# Redesigning a minibinder for the ERP1 GOLD domain

The target is the GOLD domain of Saccharomyces cerevisiae ERP1.

Target sequence: RKCFHKELSKGTLFQATYKAQIYDDQLQNYRDAGAQDFGVLIDIEETFDDNHLVVHQKGSASGDLTFLASDSGEHKICIQPEAGGWLIKAKTKIDVEFQV

Starting binder: GERITIDSKIYSFERDGVEYMVTAEPVDDDIVDLTFEITDENGRTKYALARARADELSEDFFLDILNN

A model of the two together, with the target as the first chain:
């Protein structure tokens, strides 16, 4: 789980796209993750409002998120893998691109 | 836009109807931050955090952390 903080003004649009990959031992390289591997969970909390959870998005291995800030203040954005299948042990990579 | 990459090693297993997913994120050459996602038989999920040595990771080690 990796978290970062963004100061967002009311009415600011936060946009993110993400893609998960899983290391394939046969390929000796990363491949795109599928639904049988794992999904991506994105949480956004308003830290100024007792860490109020405003986004709890459970997605597939790739996707996007659009969030409109309803109040001005610091937001904590956390991204983590989420179990989506019979994954026993794997090296994973989640690439996220975002803009405000 | 800004870009970040999250490199993790995932371990998942089930014990007595409880599902565990553990993500290990490197902090140092020898140290990882662990995030535990624990889903009980009713589908309720809780989280726990730990820091451990990368060479100690195993299913038994994870269960020992969570039970102690």
């Amino acid at each position: 789980r990796k978290c970062f903080h963004k100061e967002l003004s009311k009415g600011t649009l936060f946009q993110a796209t993400y893609k998960a990959q899983i290391y394939d031992d046969q390929l000796q390289n990363y491949r795109d993750a599928g639904a049988q591997d794992f999904g991506v969970l994105i949480d956004i909390e308003e830290t100024f409002d007792d860490n109020h959870l405003v986004v709890h998005q459970k997605g597939s291995a790739s996707g996007d998120l659009t969030f409109l800030a309803s109040d001005s203040g610091e937001h904590k954005i956390c991204i983590q893998p989420e179990a989506g299948g019979w994954l026993i042990k794997a090296k994973t990579k989640i690439d996220v691109e975002f803009q405000v | 836009g800004e870009r970040i990459t999250i490199d993790s090693k995932i371990y998942s297993f089930e014990r007595d109807g409880v599902e565990y997913m553990v993500t290990a994120e490197p902090v140092d050459d020898d140290i990882v931050d662990l995030t535990f996602e624990i889903t009980d038989e009713n589908g309720r999920t809780k989280y726990a955090l730990a820091r451990a040595r990368a060479d100690e990771l195993s299913e038994d080690f994870f269960l020992d952390i969570l039970n102690n």

All structures and outcomes here come from computed predictions, not measurements.

## 1. G1Y/I4W/E37Y

Should we expect G1Y/I4W/E37Y to bind less well than its parent, the starting design? Yes, weaker binding is predicted.

In the parent, Ile4 on the first strand nestles against the target's Phe4, Val96 and Phe98. Tryptophan may be too bulky for that hydrophobic patch, but this candidate cannot be placed reliably, and either new tyrosine could share the blame.

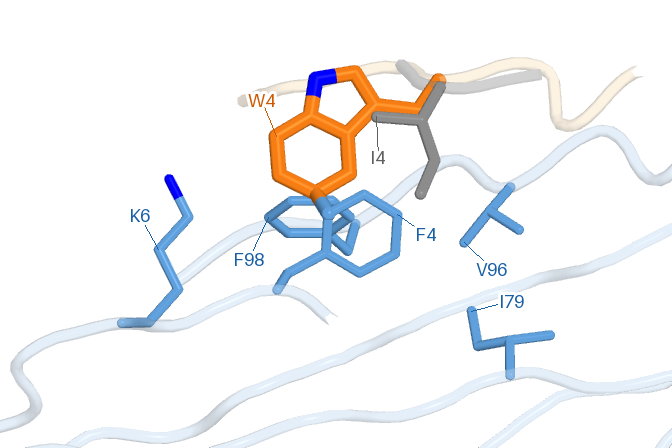
I4W near target Phe4, Val96 and Phe98, with the old side chain gray, the new one orange and target residues blue. These views use one predicted model apiece and draw its polar contacts as dashes; the description keeps to bonds found in a majority of the models.

## 2. I6L/S8D

Does I6L/S8D disrupt association? No, predicted binding is about the same, and the parent stays.

The pose does change. Binder Ile6 touches target Lys2 and Ile79 and makes a backbone hydrogen bond with Ile94, whereas Leu6 keeps only Lys2. Binder Asp8 loses serine's hydrogen bonds to target Thr92. The contacts don't explain why these losses cost so little.

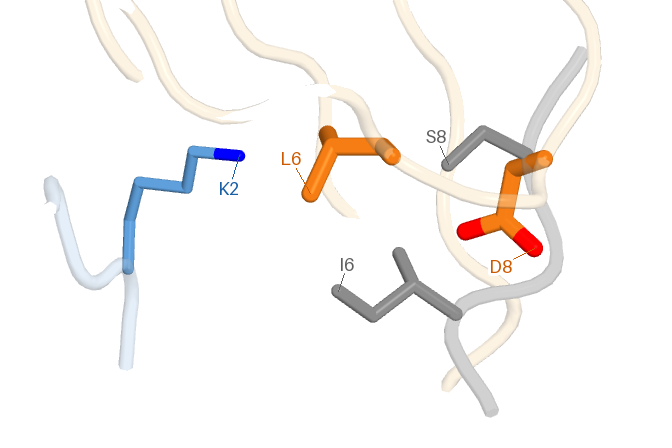
I6L/S8D near target Lys2, with the old binder laid onto the new pose.

## 3. E19Q/M21Q

Is binding increased, decreased or unchanged by E19Q/M21Q? Increased, in the prediction, so this candidate becomes the parent.

On the binder's second strand, Met21 rests against target Glu82 and Ala83. Glutamine keeps that fit, and its amide adds hydrogen bonds to the target backbone at Pro81 and Ala83, a plausible source of the gain. Binder position 19 makes no lasting contact either way, though removing its charge could contribute.

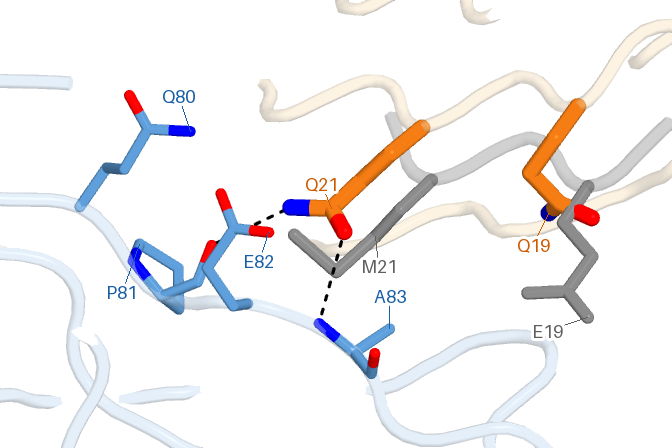
M21Q/E19Q with target Pro81, Glu82 and Ala83.

## 4. I6D/I10V/Q21M

What would you expect I6D/I10V/Q21M to do to binding? It is predicted to weaken it greatly.

The parent's Ile6 lies against target Ile79, and its Ile10 against Phe38, Pro81 and Thr92. Aspartate brings charge to a greasy contact, valine has less reach, and methionine lacks glutamine's hydrogen-bonding amide. Any of these could hurt, and no dependable pose emerges to separate them.

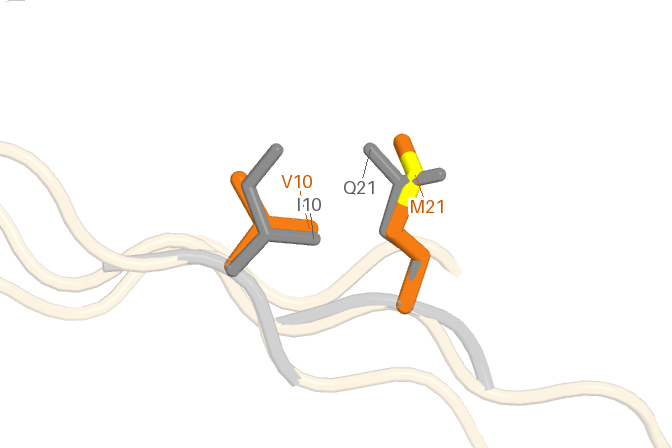
I10V/Q21M, with the old binder laid onto the new pose and no target residue near enough to draw.

## 5. I10E/T35Q

What is the verdict on I10E/T35Q? Strongly detrimental to predicted binding.

Again the placement is uncertain. A carboxylate replacing binder Ile10 would probably be costly to bury beside target Phe38 and Pro81. The parent's Thr35, on the third strand, touches target Arg1, so that replacement may matter too.

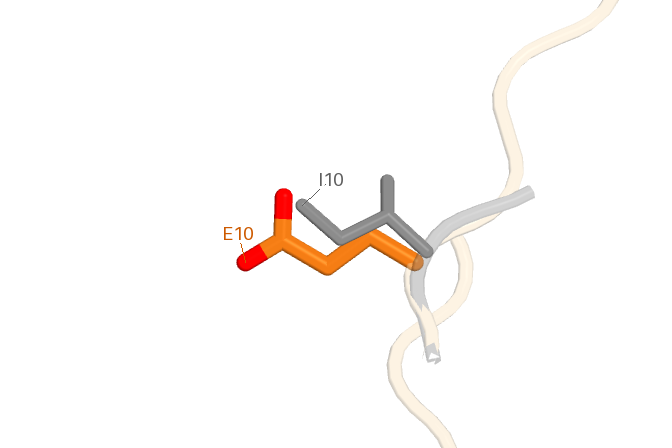
I10E, with the old binder laid onto the new pose and no target residue within drawing range.

## 6. D7E/K9E/T23V

Which way does D7E/K9E/T23V shift affinity? Upward, by prediction, and all three replacements are kept.

The binder's longer Glu7 settles against target Lys93. Glu9 retains the contact with target Lys91, replacing a like charge with an opposite one, while Val23 offers target Pro81 a less polar surface than threonine. Better charge matching along this lysine-rich target strand may outweigh the loss of hydrogen bonds from binder Gln21 to target Pro81 and binder Glu25 to target Arg1.

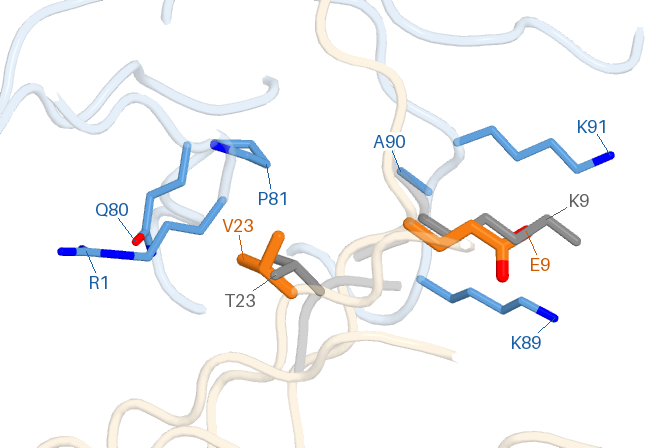
K9E/T23V with target Pro81, Lys89 and Lys91.

## 7. E2R/Q21A/V23I

Would you anticipate weaker binding from E2R/Q21A/V23I than from the parent? Yes, that is the prediction.

Binder Glu2 forms a salt bridge with target Lys6, where arginine sets positive against positive. Alanine at binder position 21 gives up the hydrogen bond to target Ala83. The larger Ile23 reaches target Gln80 as well as Pro81, apparently without compensating.

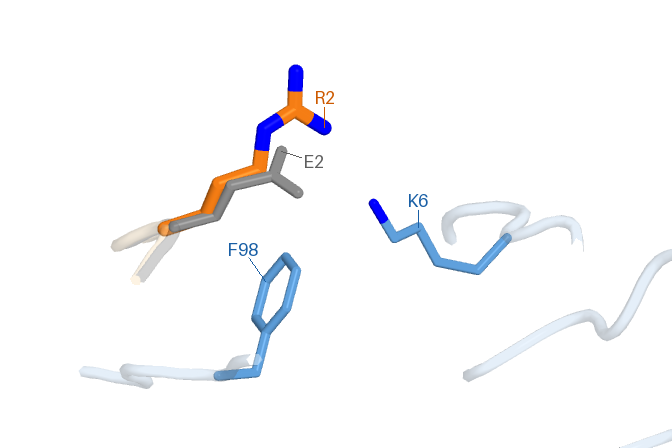
E2R beside target Lys6 and Phe98.

## 8. I10S/Y11F/E25D

Does I10S/Y11F/E25D disrupt association? No, it is predicted to promote it, giving a new parent.

Binder Ser10 sheds isoleucine's packing but keeps the backbone bond to target Ala90, and Phe11 leans on target Lys89 as tyrosine does. The shorter Asp25 trades target Lys2 for Arg1, hydrogen bonding to its backbone. Binder Ile6 and Ser8 also pick up Arg1, so gains there may offset the lost packing.

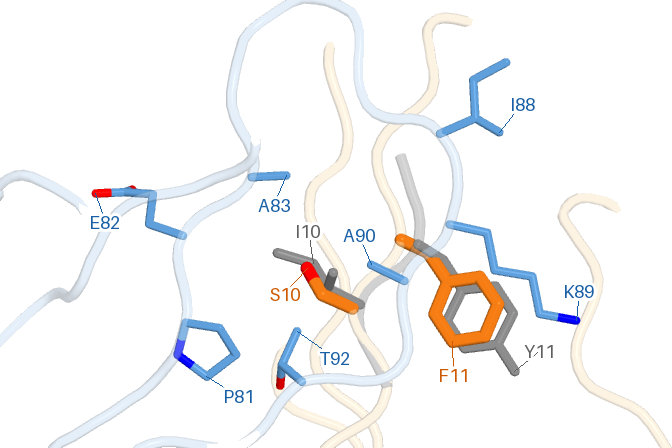
I10S/Y11F with target Pro81, Lys89 and Ala90.

## 9. G1L/E9N

Does G1L/E9N leave binding higher, lower or unchanged? Far lower, as modelled.

At the binder's tip, Leu1 lies against target Glu97 and Gln99, which glycine only grazes. Asn9 loses glutamate's salt bridge to target Lys89 and its packing against Lys89 and Lys91. Binder Ser12 also switches backbone partner from target Ile88 to Leu87, suggesting that the strand pairing is disturbed.

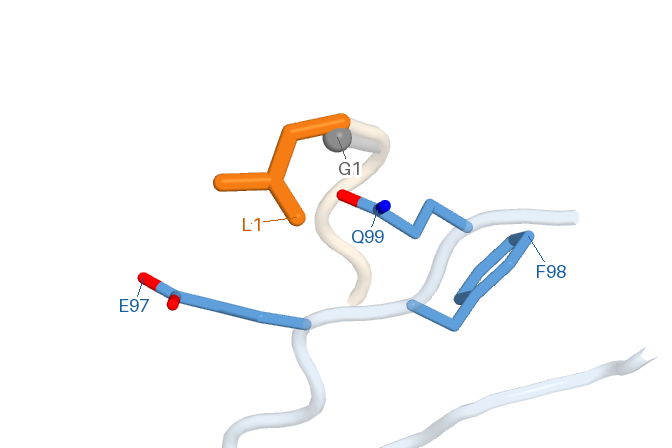
G1L beside target Glu97, Phe98 and Gln99.

## 10. S10L/S12A

What, if anything, should S10L/S12A do to binding? It is expected to strengthen it, and both replacements carry forward.

Where Ser10 offers only a backbone bond, binder Leu10 also spreads across target Phe38, Pro81, Glu82, Ala83 and Leu87. Ala12 preserves the backbone bond to target Ile88. Leucine's covering of this largely nonpolar patch is the likelier explanation, though neither replacement is tested alone.

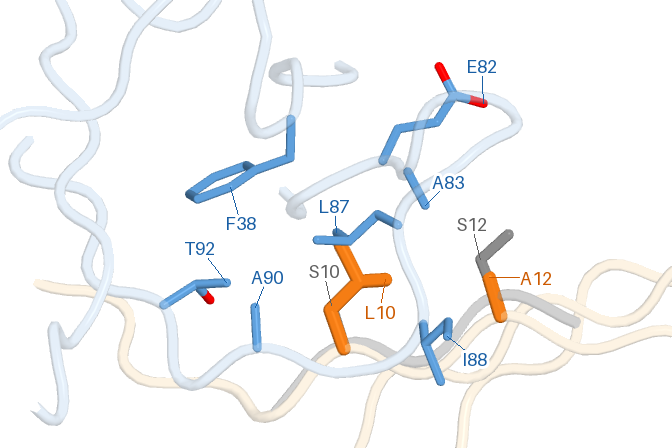
S10L/S12A with target Phe38, Leu87 and Ile88.

## 11. E9T/Q21E/R44D

And the verdict on E9T/Q21E/R44D? Neutral for predicted binding, so the parent stands.

Binder Thr9 touches target Lys89 without the former salt bridge. Glu21 brings a like charge near target Glu82 but retains the hydrogen bond to Ala83, which may limit the cost. Binder position 44, on the fourth strand, has no stable target partner before or after.

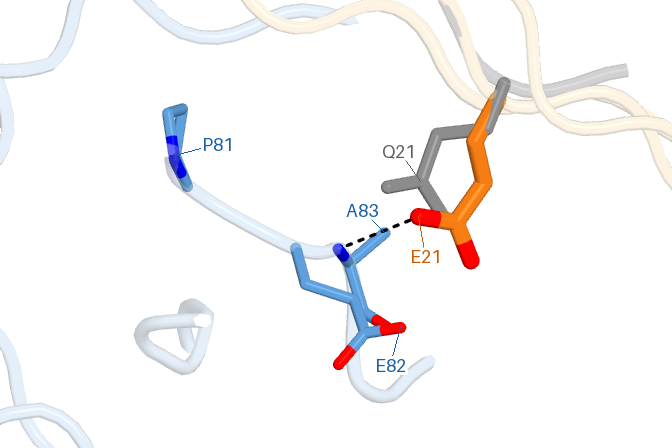
Q21E beside target Pro81, Glu82 and Ala83.

## 12. I6V/Q21W/E37R

In which direction does I6V/Q21W/E37R move affinity? Predicted affinity drops.

Binder Arg37 turns a like-charge pairing with target Glu82 into a salt bridge. However, the smaller Val6 stops packing against target Ile94, Trp21 lacks the hydrogen bond to target Ala83, and binder Leu10 loses target Ala83 and Leu87. These losses seem to outweigh the improved charge match.

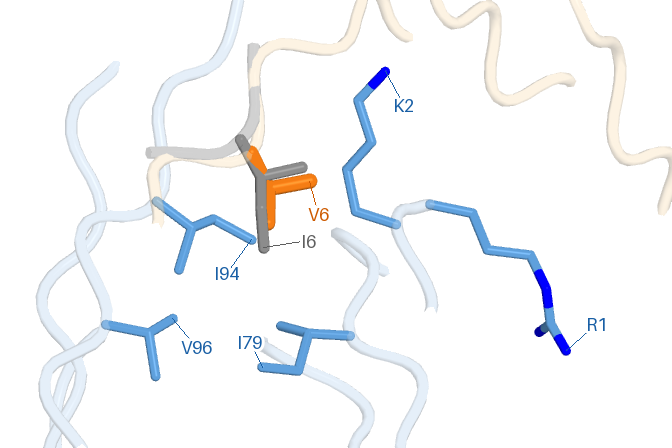
I6V among target Lys2, Ile79 and Ile94.

## 13. G1P/K46R/L49T

Should G1P/K46R/L49T bind less well than the parent? No, slightly better binding is predicted, and the candidate is kept.

Binder Pro1 rests on target Glu97, which glycine merely brushes, and its ring may steady the tip. On the fourth strand, neither Arg46 nor Thr49 makes a lasting target contact, and the old Leu49 only skims target Arg1.

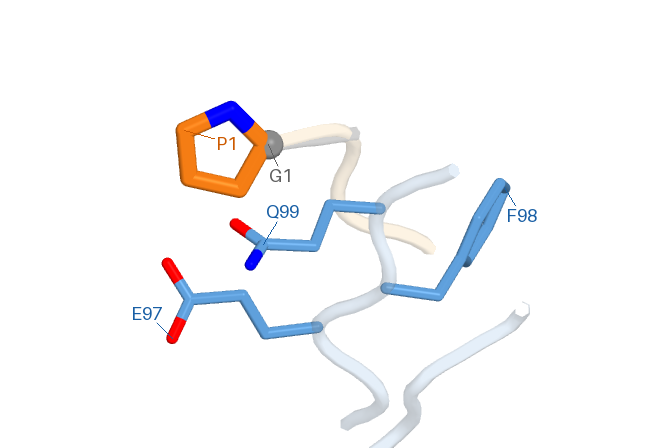
G1P beside target Glu97, Phe98 and Gln99.

## 14. E9I/F11Y/Q21N

Is association disrupted by E9I/F11Y/Q21N? No, it is predicted to be about the same, and the parent remains.

Binder Ile9 forfeits the salt bridge but still touches target Lys89, as does Tyr11 with its restored hydroxyl. The shorter Asn21 loses packing against target Ala83 yet keeps the hydrogen bond. A new salt bridge from binder Glu37 to target Lys58 may help balance things.

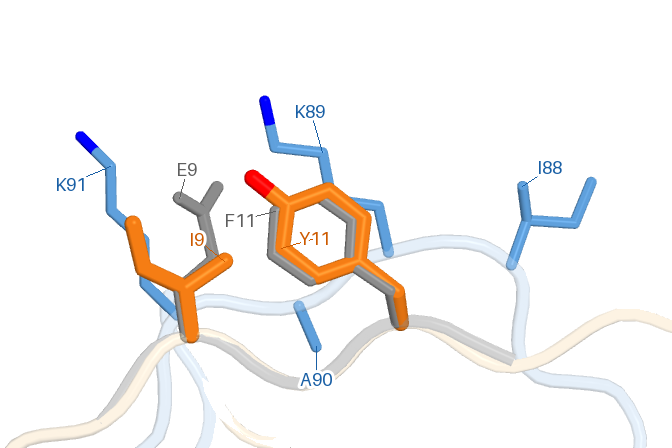
E9I/F11Y with target Ile88, Lys89 and Lys91.

## 15. P1H/E2D/R3I

How would you classify binding after P1H/E2D/R3I: increased, decreased or unchanged? Decreased, by prediction, so the parent stays.

Binder His1 gains a hydrogen bond to target Glu97, but Ile3 loses arginine's salt bridge to that residue. Asp2, shorter than glutamate, no longer bridges to target Lys6, suggesting that reach matters alongside charge. Binder Ile4 also loses its packing against target Val96.

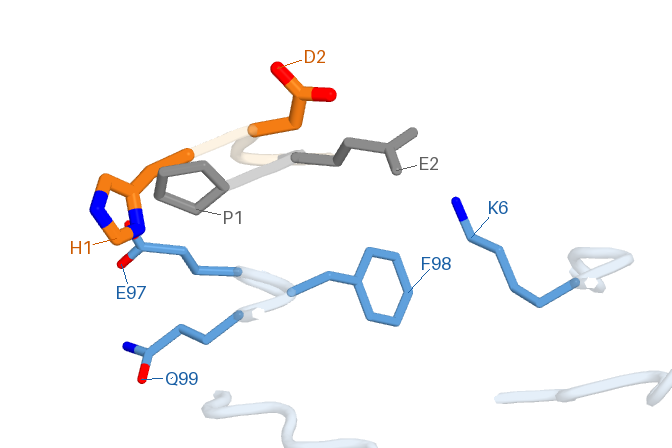
E2D/P1H with target Lys6, Glu97 and Phe98.

## What this target wants

The best design is candidate 13, with a confidently modelled interface and far better predicted binding than the start.

Final binder: PERITIESELFAFERDGVQYQVVADPVDDDIVDLTFEITDENGRTRYATARARADELSEDFFLDILNN

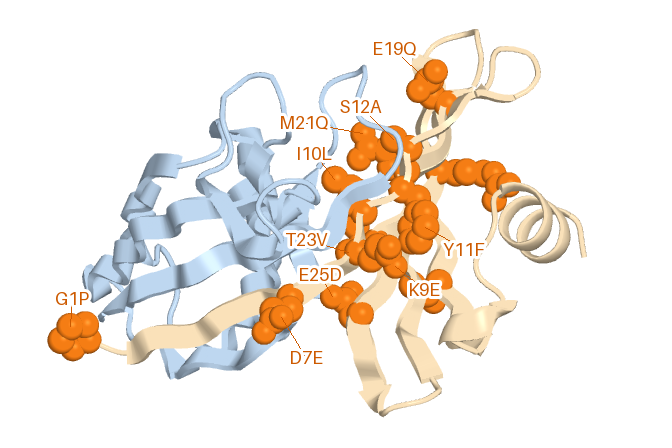
The final complex, with the target pale blue, the binder pale orange and side chains that differ from the start as orange spheres.

The predictions favor a first binder strand that pairs backbone to backbone with the target from Ile88 to Phe98. Since replacements always come in groups, individual side-chain preferences are inferences.

Along that strand, hydrophobic Ile4 suits target Phe4, Val96 and Phe98, Ile6 suits target Ile79 and Ile94, and Leu10 suits target Phe38, Pro81 and Leu87. Serine is tolerated at binder position 10. Binder Glu2 and Arg3 supply long, charged partners for target Lys6 and Glu97. At binder position 9, contact with target Lys89 seems to matter more than a salt bridge, and either phenylalanine or tyrosine serves at 11.

On the second strand, the predictions favor a polar residue at 21 that hydrogen bonds to the backbone of target Ala83, as glutamine, glutamate and asparagine all do. Binder Val23 and Asp25 add contacts with target Pro81 and Arg1.

The binder changes to avoid, all seen in poorer candidates, are tryptophan at 4, acids at 6 or 10, broken salt bridges at 2 and 3, and side chains at 21 that give up the hydrogen bond.